The target is the bacterial RNA-binding protein KhpA: MSELKDLINYVSKALVDMPDHVEVNEIVGEQTTVIELKVDKSDLGKVIGKQGRTARALRTILNAASTKLKKRSVLEIIE

The starting design is a 79-residue minibinder: SLFKGEKPEPPLIAIVDEAKLYLFRKKGDKVYIREIIIDLNDLGNIKIKDAEREESDFGFSFDDEDAEEKAKKYIEKNQ

Predicted starting complex, target first:
């Protein structure tokens, strides 16, 4: 199980009201891994946040973890 | 639900400081703080600390336009 996938899964569950509806998928590319985050529609605002501030925080955390693992990753929040 | 009662508002402020994510939510005169602590050496091991404070304890209003900057200073002082 991917550590980056687990990180986003656990942090996102701490952000939302319906943690059981959090789905995280990892798409491994040649240069970059995409971490896809899907949440319940009612929780979308909780992971994006006002002016996108929460999404930016999630991306900052993902980048720090990716650097530690010497990987390149991007977060995509799926509606 | 992450916070009891009615469906909570999205986080007003989300701040990353080192490997911690701080979420501030306001409801009435109370401010709810969730600290999500990430171990970059064990990404599956996050810790959550929840706190409740009176808004008056902060010395600023979370409705202020510069509330995020003031909250960052609050975190730096109280580490």
């Amino acid at each position: 199980m991917s550590e980056l996938k687990d990180l986003i899964n656990y942090v996102s569950k701490a952000l939302v009201d319906m943690p059981d509806h959090v789905e995280v998928n990892e798409i491994v590319g040649e240069q970059t891994t995409v971490i896809e985050l899907k949440v319940d529609k009612s929780d979308l605002g909780k992971v994006i946040g006002k002016q996108g501030r929460t999404a930016r925080a999630l991306r900052t955390i993902l980048n720090a973890a990716s650097t530690k693992l010497k990987k390149r990753s991007v977060l995509e929040i799926i509606e | 639900s992450l916070f009891k009662g009615e469906k909570p508002e999205p986080p007003l402020i989300a701040i990353v400081d080192e490997a911690k994510l701080y979420l501030f939510r306001k409801k009435g005169d109370k401010v709810y703080i969730r600290e999500i602590i990430i171990d970059l050496n064990d990404l599956g091991n996050i810790k959550i600390k929840d706190a409740e404070r009176e808004e008056s304890d902060f010395g600023f209003s979370f409705d202020d336009e510069d509330a995020e900057e003031k909250a960052k200073k609050y975190i730096e002082k109280n580490q």

The site on KhpA is mostly helical. Target residues L7, Y10, V11, A14, L15, I61, A64 and A65 form a hydrophobic surface, with the charged D17, K46, R53 and K68 around it. The starting binder covers this surface with L21 and L23 from its first strand, I36 and I38 from its second, and L40, L43 and I46 from the following loop. Binder R34 hydrogen-bonds to the backbone of target A14, binder N41 hydrogen-bonds to target K68, and binder E68 forms a salt bridge with target R53.

All structures and binding effects described here are computed predictions and, however plausible, have not been measured. Each variant is built on and compared with the working design, the best one up to that point.

A19Y, in the binder's first strand, is predicted to be tolerated, with no clear change either way. The alanine has no steady contact with the target, and the much larger tyrosine only grazes target A64. Binder R25 also gains a salt bridge to target D17, but these additions bring no evident benefit, and the starting sequence remains the working design.

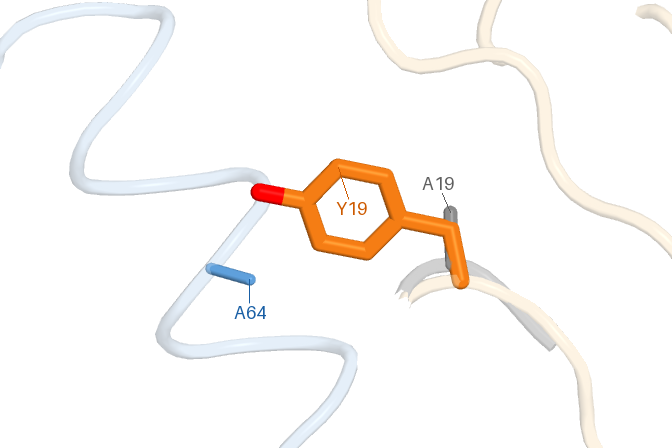
A19Y beside target A64, with the old side chain in gray, the new one in orange and the target in blue. Here and below, any dashes link polar atoms that lie close in one sampled model; the description keeps to bonds found in a majority of the models.

R34Y + N41Q is predicted to be severely damaging. It replaces two hydrogen-bonding residues: R34 in the second strand, which reaches the backbone of target A14, and N41 in the loop, which reaches target K68. The variant cannot be placed reliably on the target, so its contacts are unknown. Tyrosine and glutamine can both form hydrogen bonds, but their reach and geometry may not suit these partners. Either mutation could be responsible, and neither is kept.

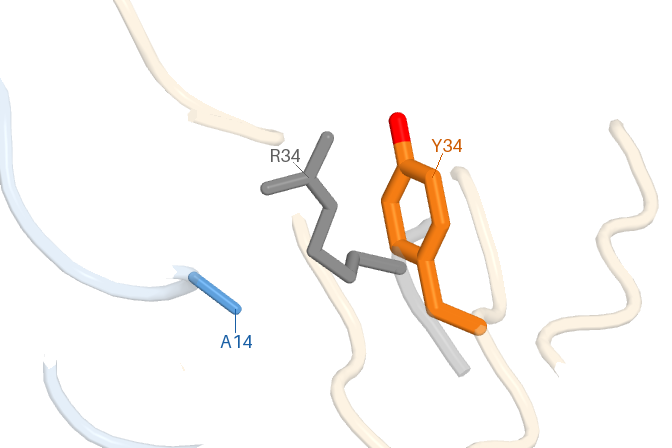
R34Y, shown with target A14.

L23R, in the first strand, makes the design more likely to bind, by the model. Leucine only rests against target L15, whereas arginine keeps that contact and adds a hydrogen bond to the backbone of target A14. Its hydrocarbon stem and polar tip probably suit a spot where a target helix ends and backbone carbonyls become available.

The binder also shifts, so that its R25 pairs with target D17 and lies against target K46, while its R34 packs against target A14. In exchange, binder A14 leaves target T54, and binder V16 leaves target A57 and T60. L23R is carried forward in the working design.

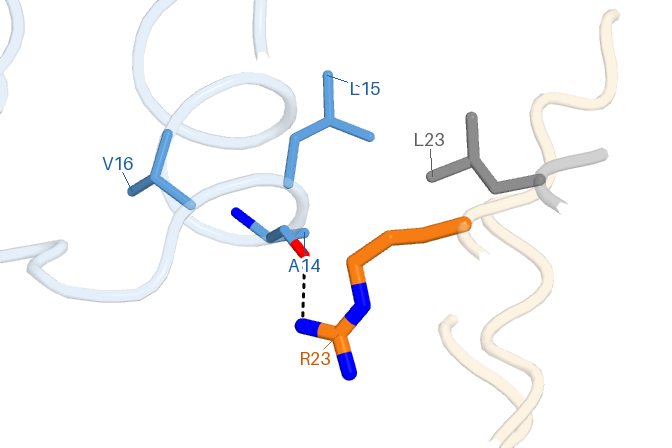
L23R with target A14, L15 and V16.

I36Y + L43R is far less likely to bind, by the model. In the working design, I36 on the second strand contacts target A14 and L15, and L43 in the loop contacts target A65 and L69. No dependable pose emerges for the variant. Tyrosine may crowd the first hydrophobic patch, and arginine may bring a poorly accommodated charge to the second, but the two effects cannot be separated.

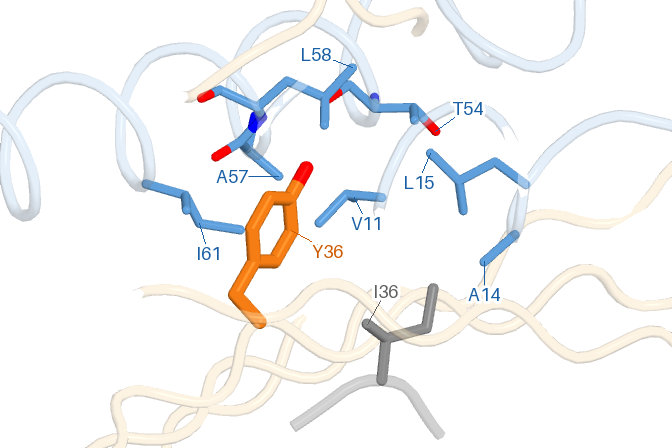
I36Y laid onto the earlier design's pose, with target V11, A14, L15, T54, A57, L58 and I61.

A71F, in the binder's helix, is predicted to be damaging. Neither side chain makes steady contact with the target, yet the pose moves. Binder R25 loses its hydrogen bond to the backbone of target L15 and its packing against target K46. New links from binder R23 to target V16 and D17, and from binder E68 to target R53, apparently do not compensate. The effect seems indirect, perhaps because the ring disturbs the binder's own packing.

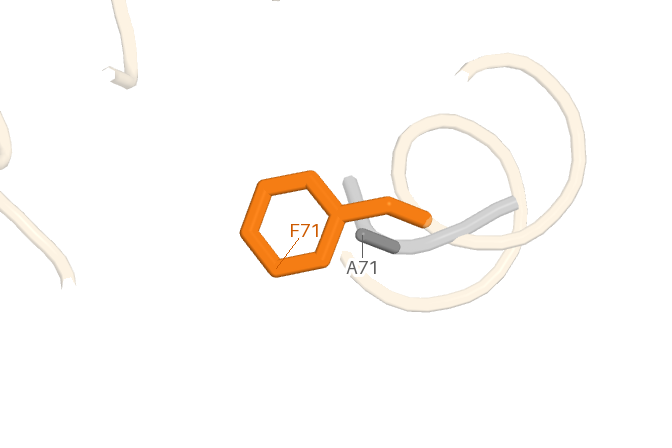
A71F, with no target residue near enough to draw.

For F3Q + L21F, the predicted effect is strongly damaging. Binder position 3, in a loop, has no lasting target contact before or after. On the first strand, L21 touches only target I61, while phenylalanine extends to target V11, L15, T54, A57 and L58 as well. Meanwhile binder L40 loses target A65, and binder R25 comes near the like charge of target K46. The ring may be too bulky despite its wider contacts, although F3Q could also contribute.

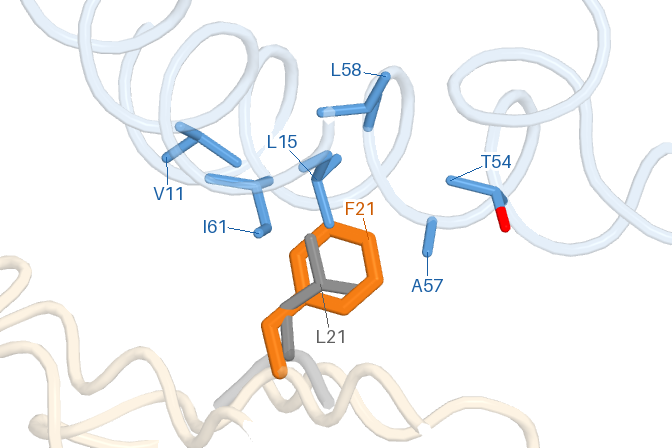
L21F among target V11, L15, T54, A57, L58 and I61.

R23L + E76L leaves the design less likely to bind, by the model. Restoring leucine preserves contact with target L15 but removes the hydrogen bond to target A14, and helix position 76 of the binder engages the target in neither form. As the pose shifts, binder L12 reaches target K50 and R53, but binder R25 lets go of target L15, D17 and K46. The result is consistent with undoing the benefit of L23R.

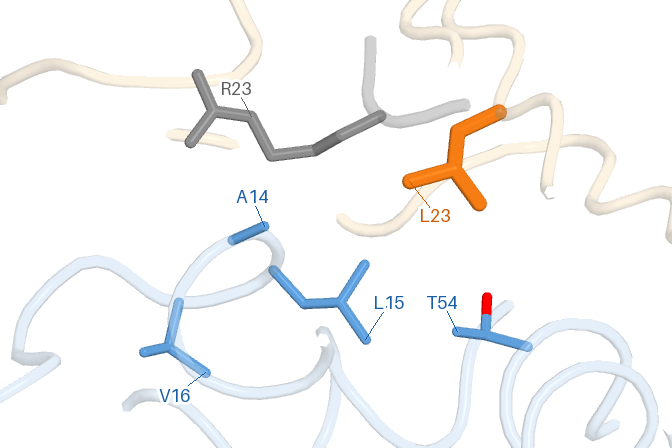
R23L near target A14, L15, V16 and T54.

R23F is predicted to be damaging. The ring lies against target L15 and T54 but cannot donate the hydrogen bond that arginine makes to target A14. The binder moves, and its R25 loses target D17 and K46. This single mutation suggests that a large hydrophobic side chain cannot stand in for the polar tip of arginine.

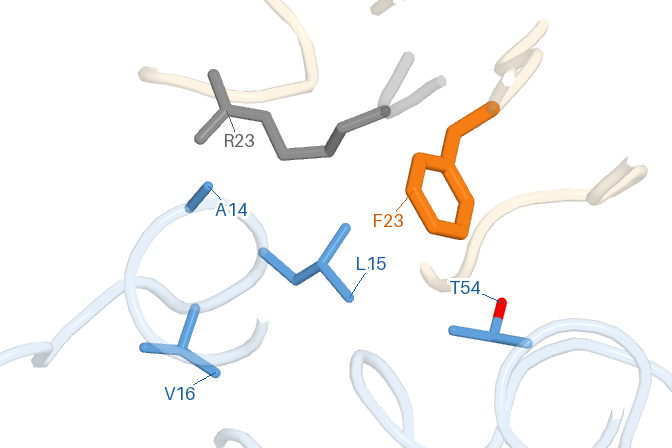
R23F alongside target A14, L15, V16 and T54.

With R23L + I46P, binding is much less likely, by the model. Leucine again lacks the hydrogen bond to target A14, and in the altered pose binder R25 parts from target D17 and K46. At binder loop position 46, proline touches target Y10 just as isoleucine does. The drop is larger than reversing L23R would suggest, so proline may add a cost by constraining the loop, though its contacts do not show one.

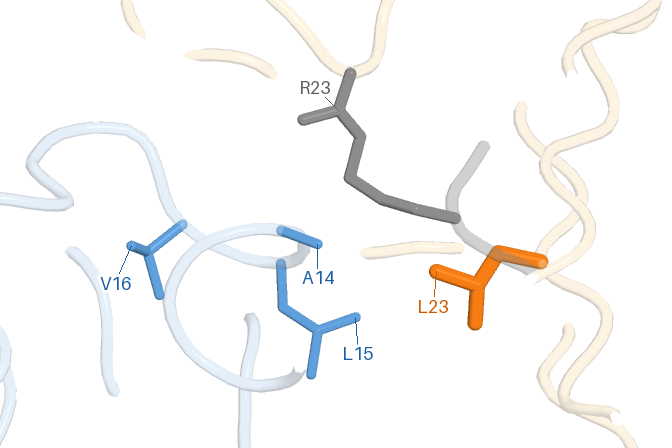
R23L with target A14, L15 and V16.

R23M + L43V is predicted to be damaging. Methionine is long and flexible and keeps the contact with target L15, but it offers no hydrogen bond to target A14. In the loop, the shorter valine meets target E3 and L7 where leucine meets A65 and L69. The binder shifts, its I36 losing target L15 and its I48 losing target Y10. Both mutations could plausibly share the cost.

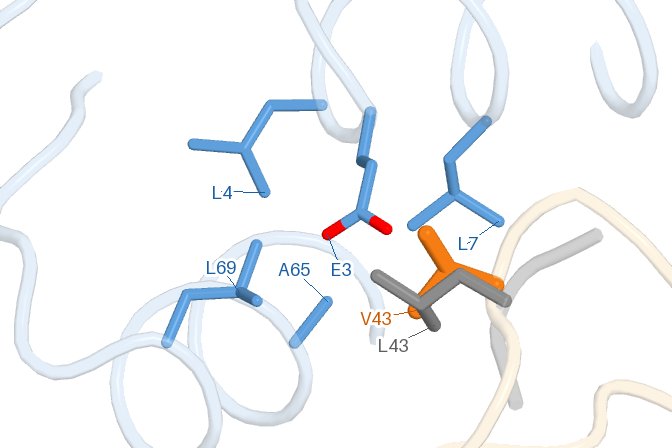
L43V amid target E3, L4, L7, A65 and L69.

L21I makes the design far less likely to bind, by the model. Both isomers contact target I61, but the pose changes: binder R25 loses its hydrogen bond to target L15 and binder I48 leaves target Y10, while new packing forms against target K46, T54 and A57. Isoleucine branches closer to the backbone, which may alter how the first strand sits on the target. Shape appears to matter here even when size and hydrophobicity are conserved.

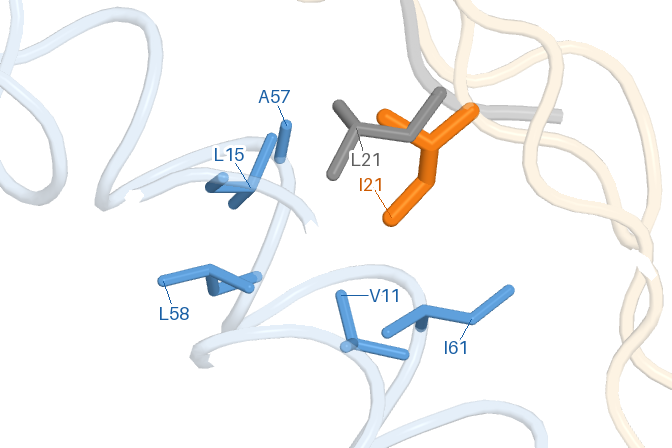
L21I facing target V11, L15, A57, L58 and I61.

I38W, on the second strand, is predicted to be highly damaging. Isoleucine spans target L7, V11 and I61 in the middle of the hydrophobic surface. Tryptophan retains L7 and I61 but loses V11, and the displaced binder again gives up the bond from its R25 to target L15 and the contact from its I48 to target Y10. The indole is probably too large for the space.

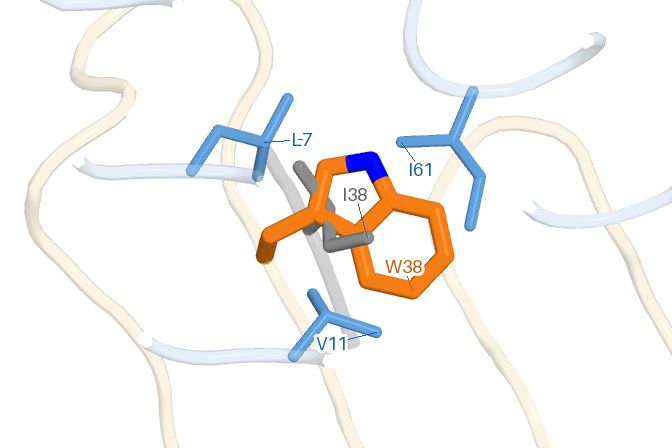
I38W with target L7, V11 and I61.

R25P, in the first strand, is predicted to be severely damaging. Arginine hydrogen-bonds to the backbone of target L15, forms a salt bridge with target D17 and packs along target K46. Proline does none of this and may also distort the strand. Binder R23 picks up backbone hydrogen bonds to target L15 and V16, but they do not rescue the variant.

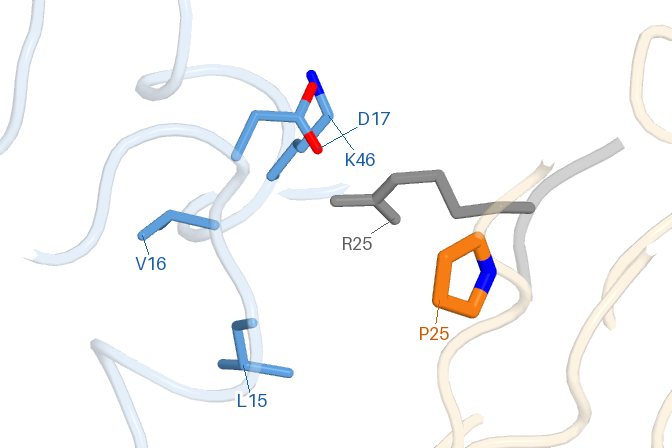
R25P beside target L15, V16, D17 and K46.

R25H is much less likely to bind, by the model. Histidine fits a strand more readily than proline, yet it too holds none of the arginine's contacts. The pose shifts and binder R23 takes over the links to target L15 and D17, without making up the loss. Together, the two substitutions suggest that binder position 25 needs the reach and positive charge of arginine.

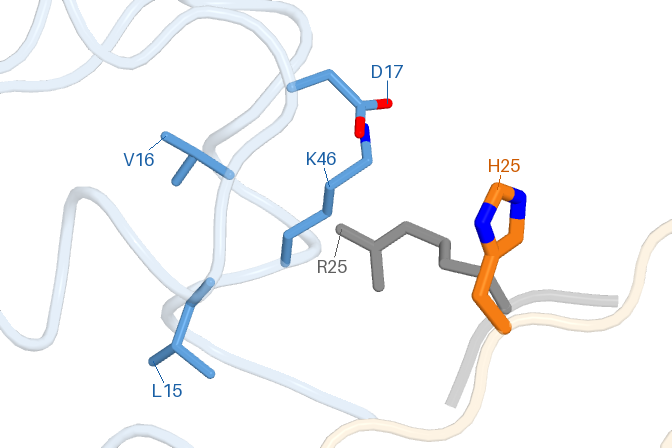
R25H beside target L15, V16, D17 and K46.

R23L + E65F is predicted to be damaging. Each mutation removes a hydrogen bond: that of binder R23 to target A14, and that of binder loop residue E65 to target Q51. The phenylalanine finds no stable partner. The binder regains its starting contacts with target T54, A57 and T60, while its R25 loses target L15, D17 and K46. This resembles the other variants carrying R23L, so any separate effect of E65F is unclear.

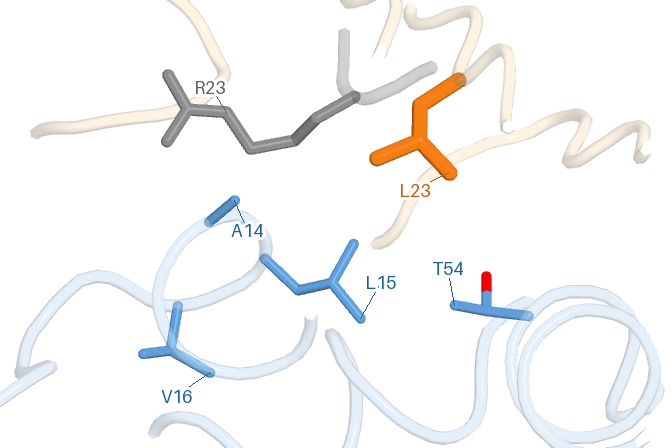
R23L, shown with target A14, L15, V16 and T54.

L12T + A19Y is predicted to be advantageous. Binder loop position 12 has no steady target contact as either leucine or threonine. Binder A19 touches target I61 in the working design, and tyrosine extends that contact to target A64. Binder L43 also gains target L7, and the backbone of binder E65 hydrogen-bonds to target K50, although binder R25 now sits near the positive charge of target K46.

A19Y alone is neutral in the starting design. The pose that comes with L23R may let the ring cover more hydrophobic surface, or L12T may help indirectly, and these variants cannot tell the two apart. Both mutations join the working design.

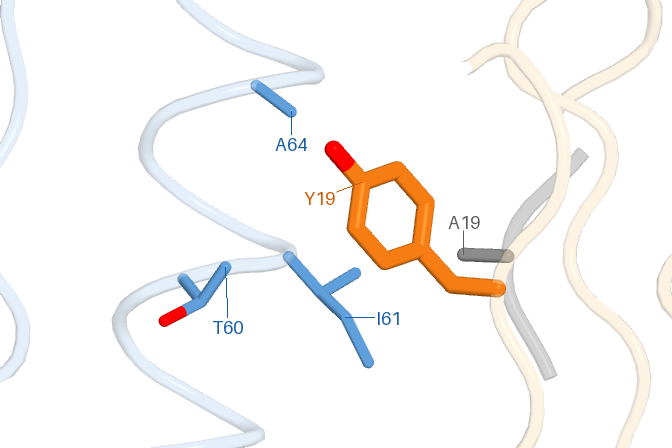
A19Y with target T60, I61 and A64.

K7I, in the binder's N-terminal loop, is predicted to be tolerated, leaving binding about as likely as before. Neither lysine nor isoleucine holds a contact with the target, which may explain why removing the charge matters little. The backbone hydrogen bond from binder E65 to target K50 disappears at no evident cost. The mutation is not kept.

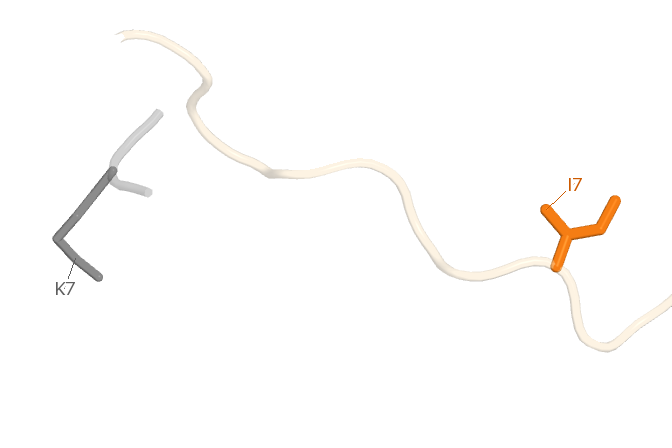
K7I, with the old binder laid onto the new pose and no target residue near enough to draw.

P10L, in the same loop, makes binding less likely, by the model. Neither residue is in steady contact with the target. The salt bridge to target R53 passes from binder E69 to E68, and binder L43 gains target E3, but these changes do not readily explain the result. The rigidity of proline may help organize the loop, and the working design retains it.

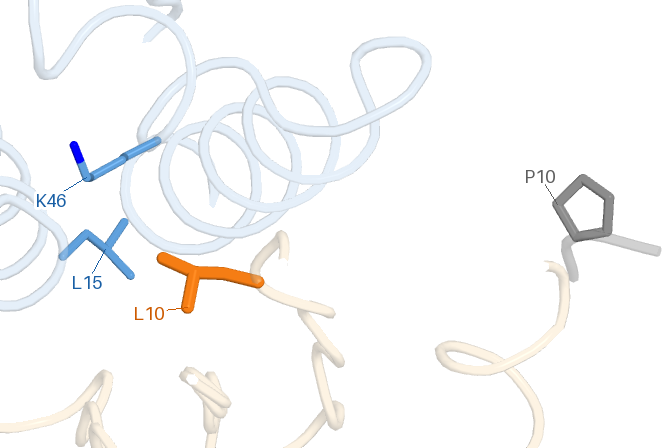
P10L, with the old binder laid onto the new pose near target L15 and K46.

The best design overall carries L12T + A19Y + L23R. By the model, it is far more likely to bind than the starting design, and its interface is predicted with confidence.

Its sequence is: SLFKGEKPEPPTIAIVDEYKLYRFRKKGDKVYIREIIIDLNDLGNIKIKDAEREESDFGFSFDDEDAEEKAKKYIEKNQ

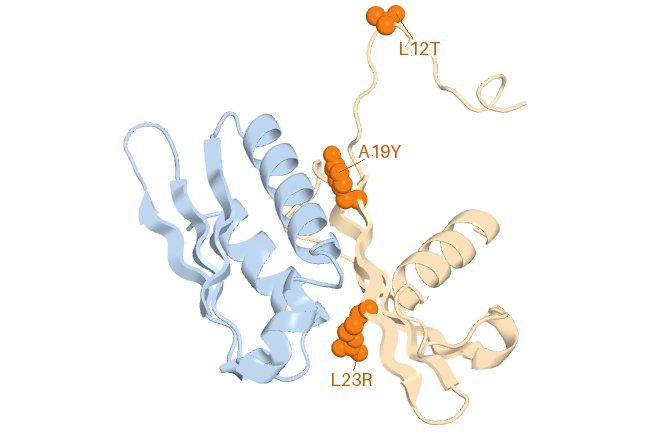
The whole final complex, with the target in pale blue, the binder in pale orange and the side chains that differ from the start as orange spheres.

The predictions favor a binder that covers the hydrophobic helical face of KhpA with closely fitting aliphatic side chains. Binder L21 sits on target I61, binder I36 on target A14 and L15, and binder I38 across target L7, V11 and I61. The binder's loop residues L40, L43 and I46 extend this cover toward target A65, L69 and Y10. There is room for tyrosine at binder position 19, over target I61 and A64, although its benefit appears only together with L12T and after L23R.

Around target A14, L15 and D17, the predictions favor long, positively charged hydrogen-bond donors. Binder R23 and R25 have the clearest support, both reaching the target backbone and R25 also pairing with target D17. Binder R34 and N41 look worth preserving for their bonds to target A14 and K68, though they are tested only as a pair.

The changes to avoid, on these predictions, are hydrophobic replacements for binder R23, shorter residues in place of R25, isoleucine at 21 and tryptophan at 38. Aromatic rings at binder positions 21 and 36, arginine at 43 and proline at 46 are also suspect, on the weaker evidence of paired mutations. Binder P10 and A71 are best retained even without steady target contacts, since they may support the shape that holds the aliphatic patch and its neighboring arginines against the target.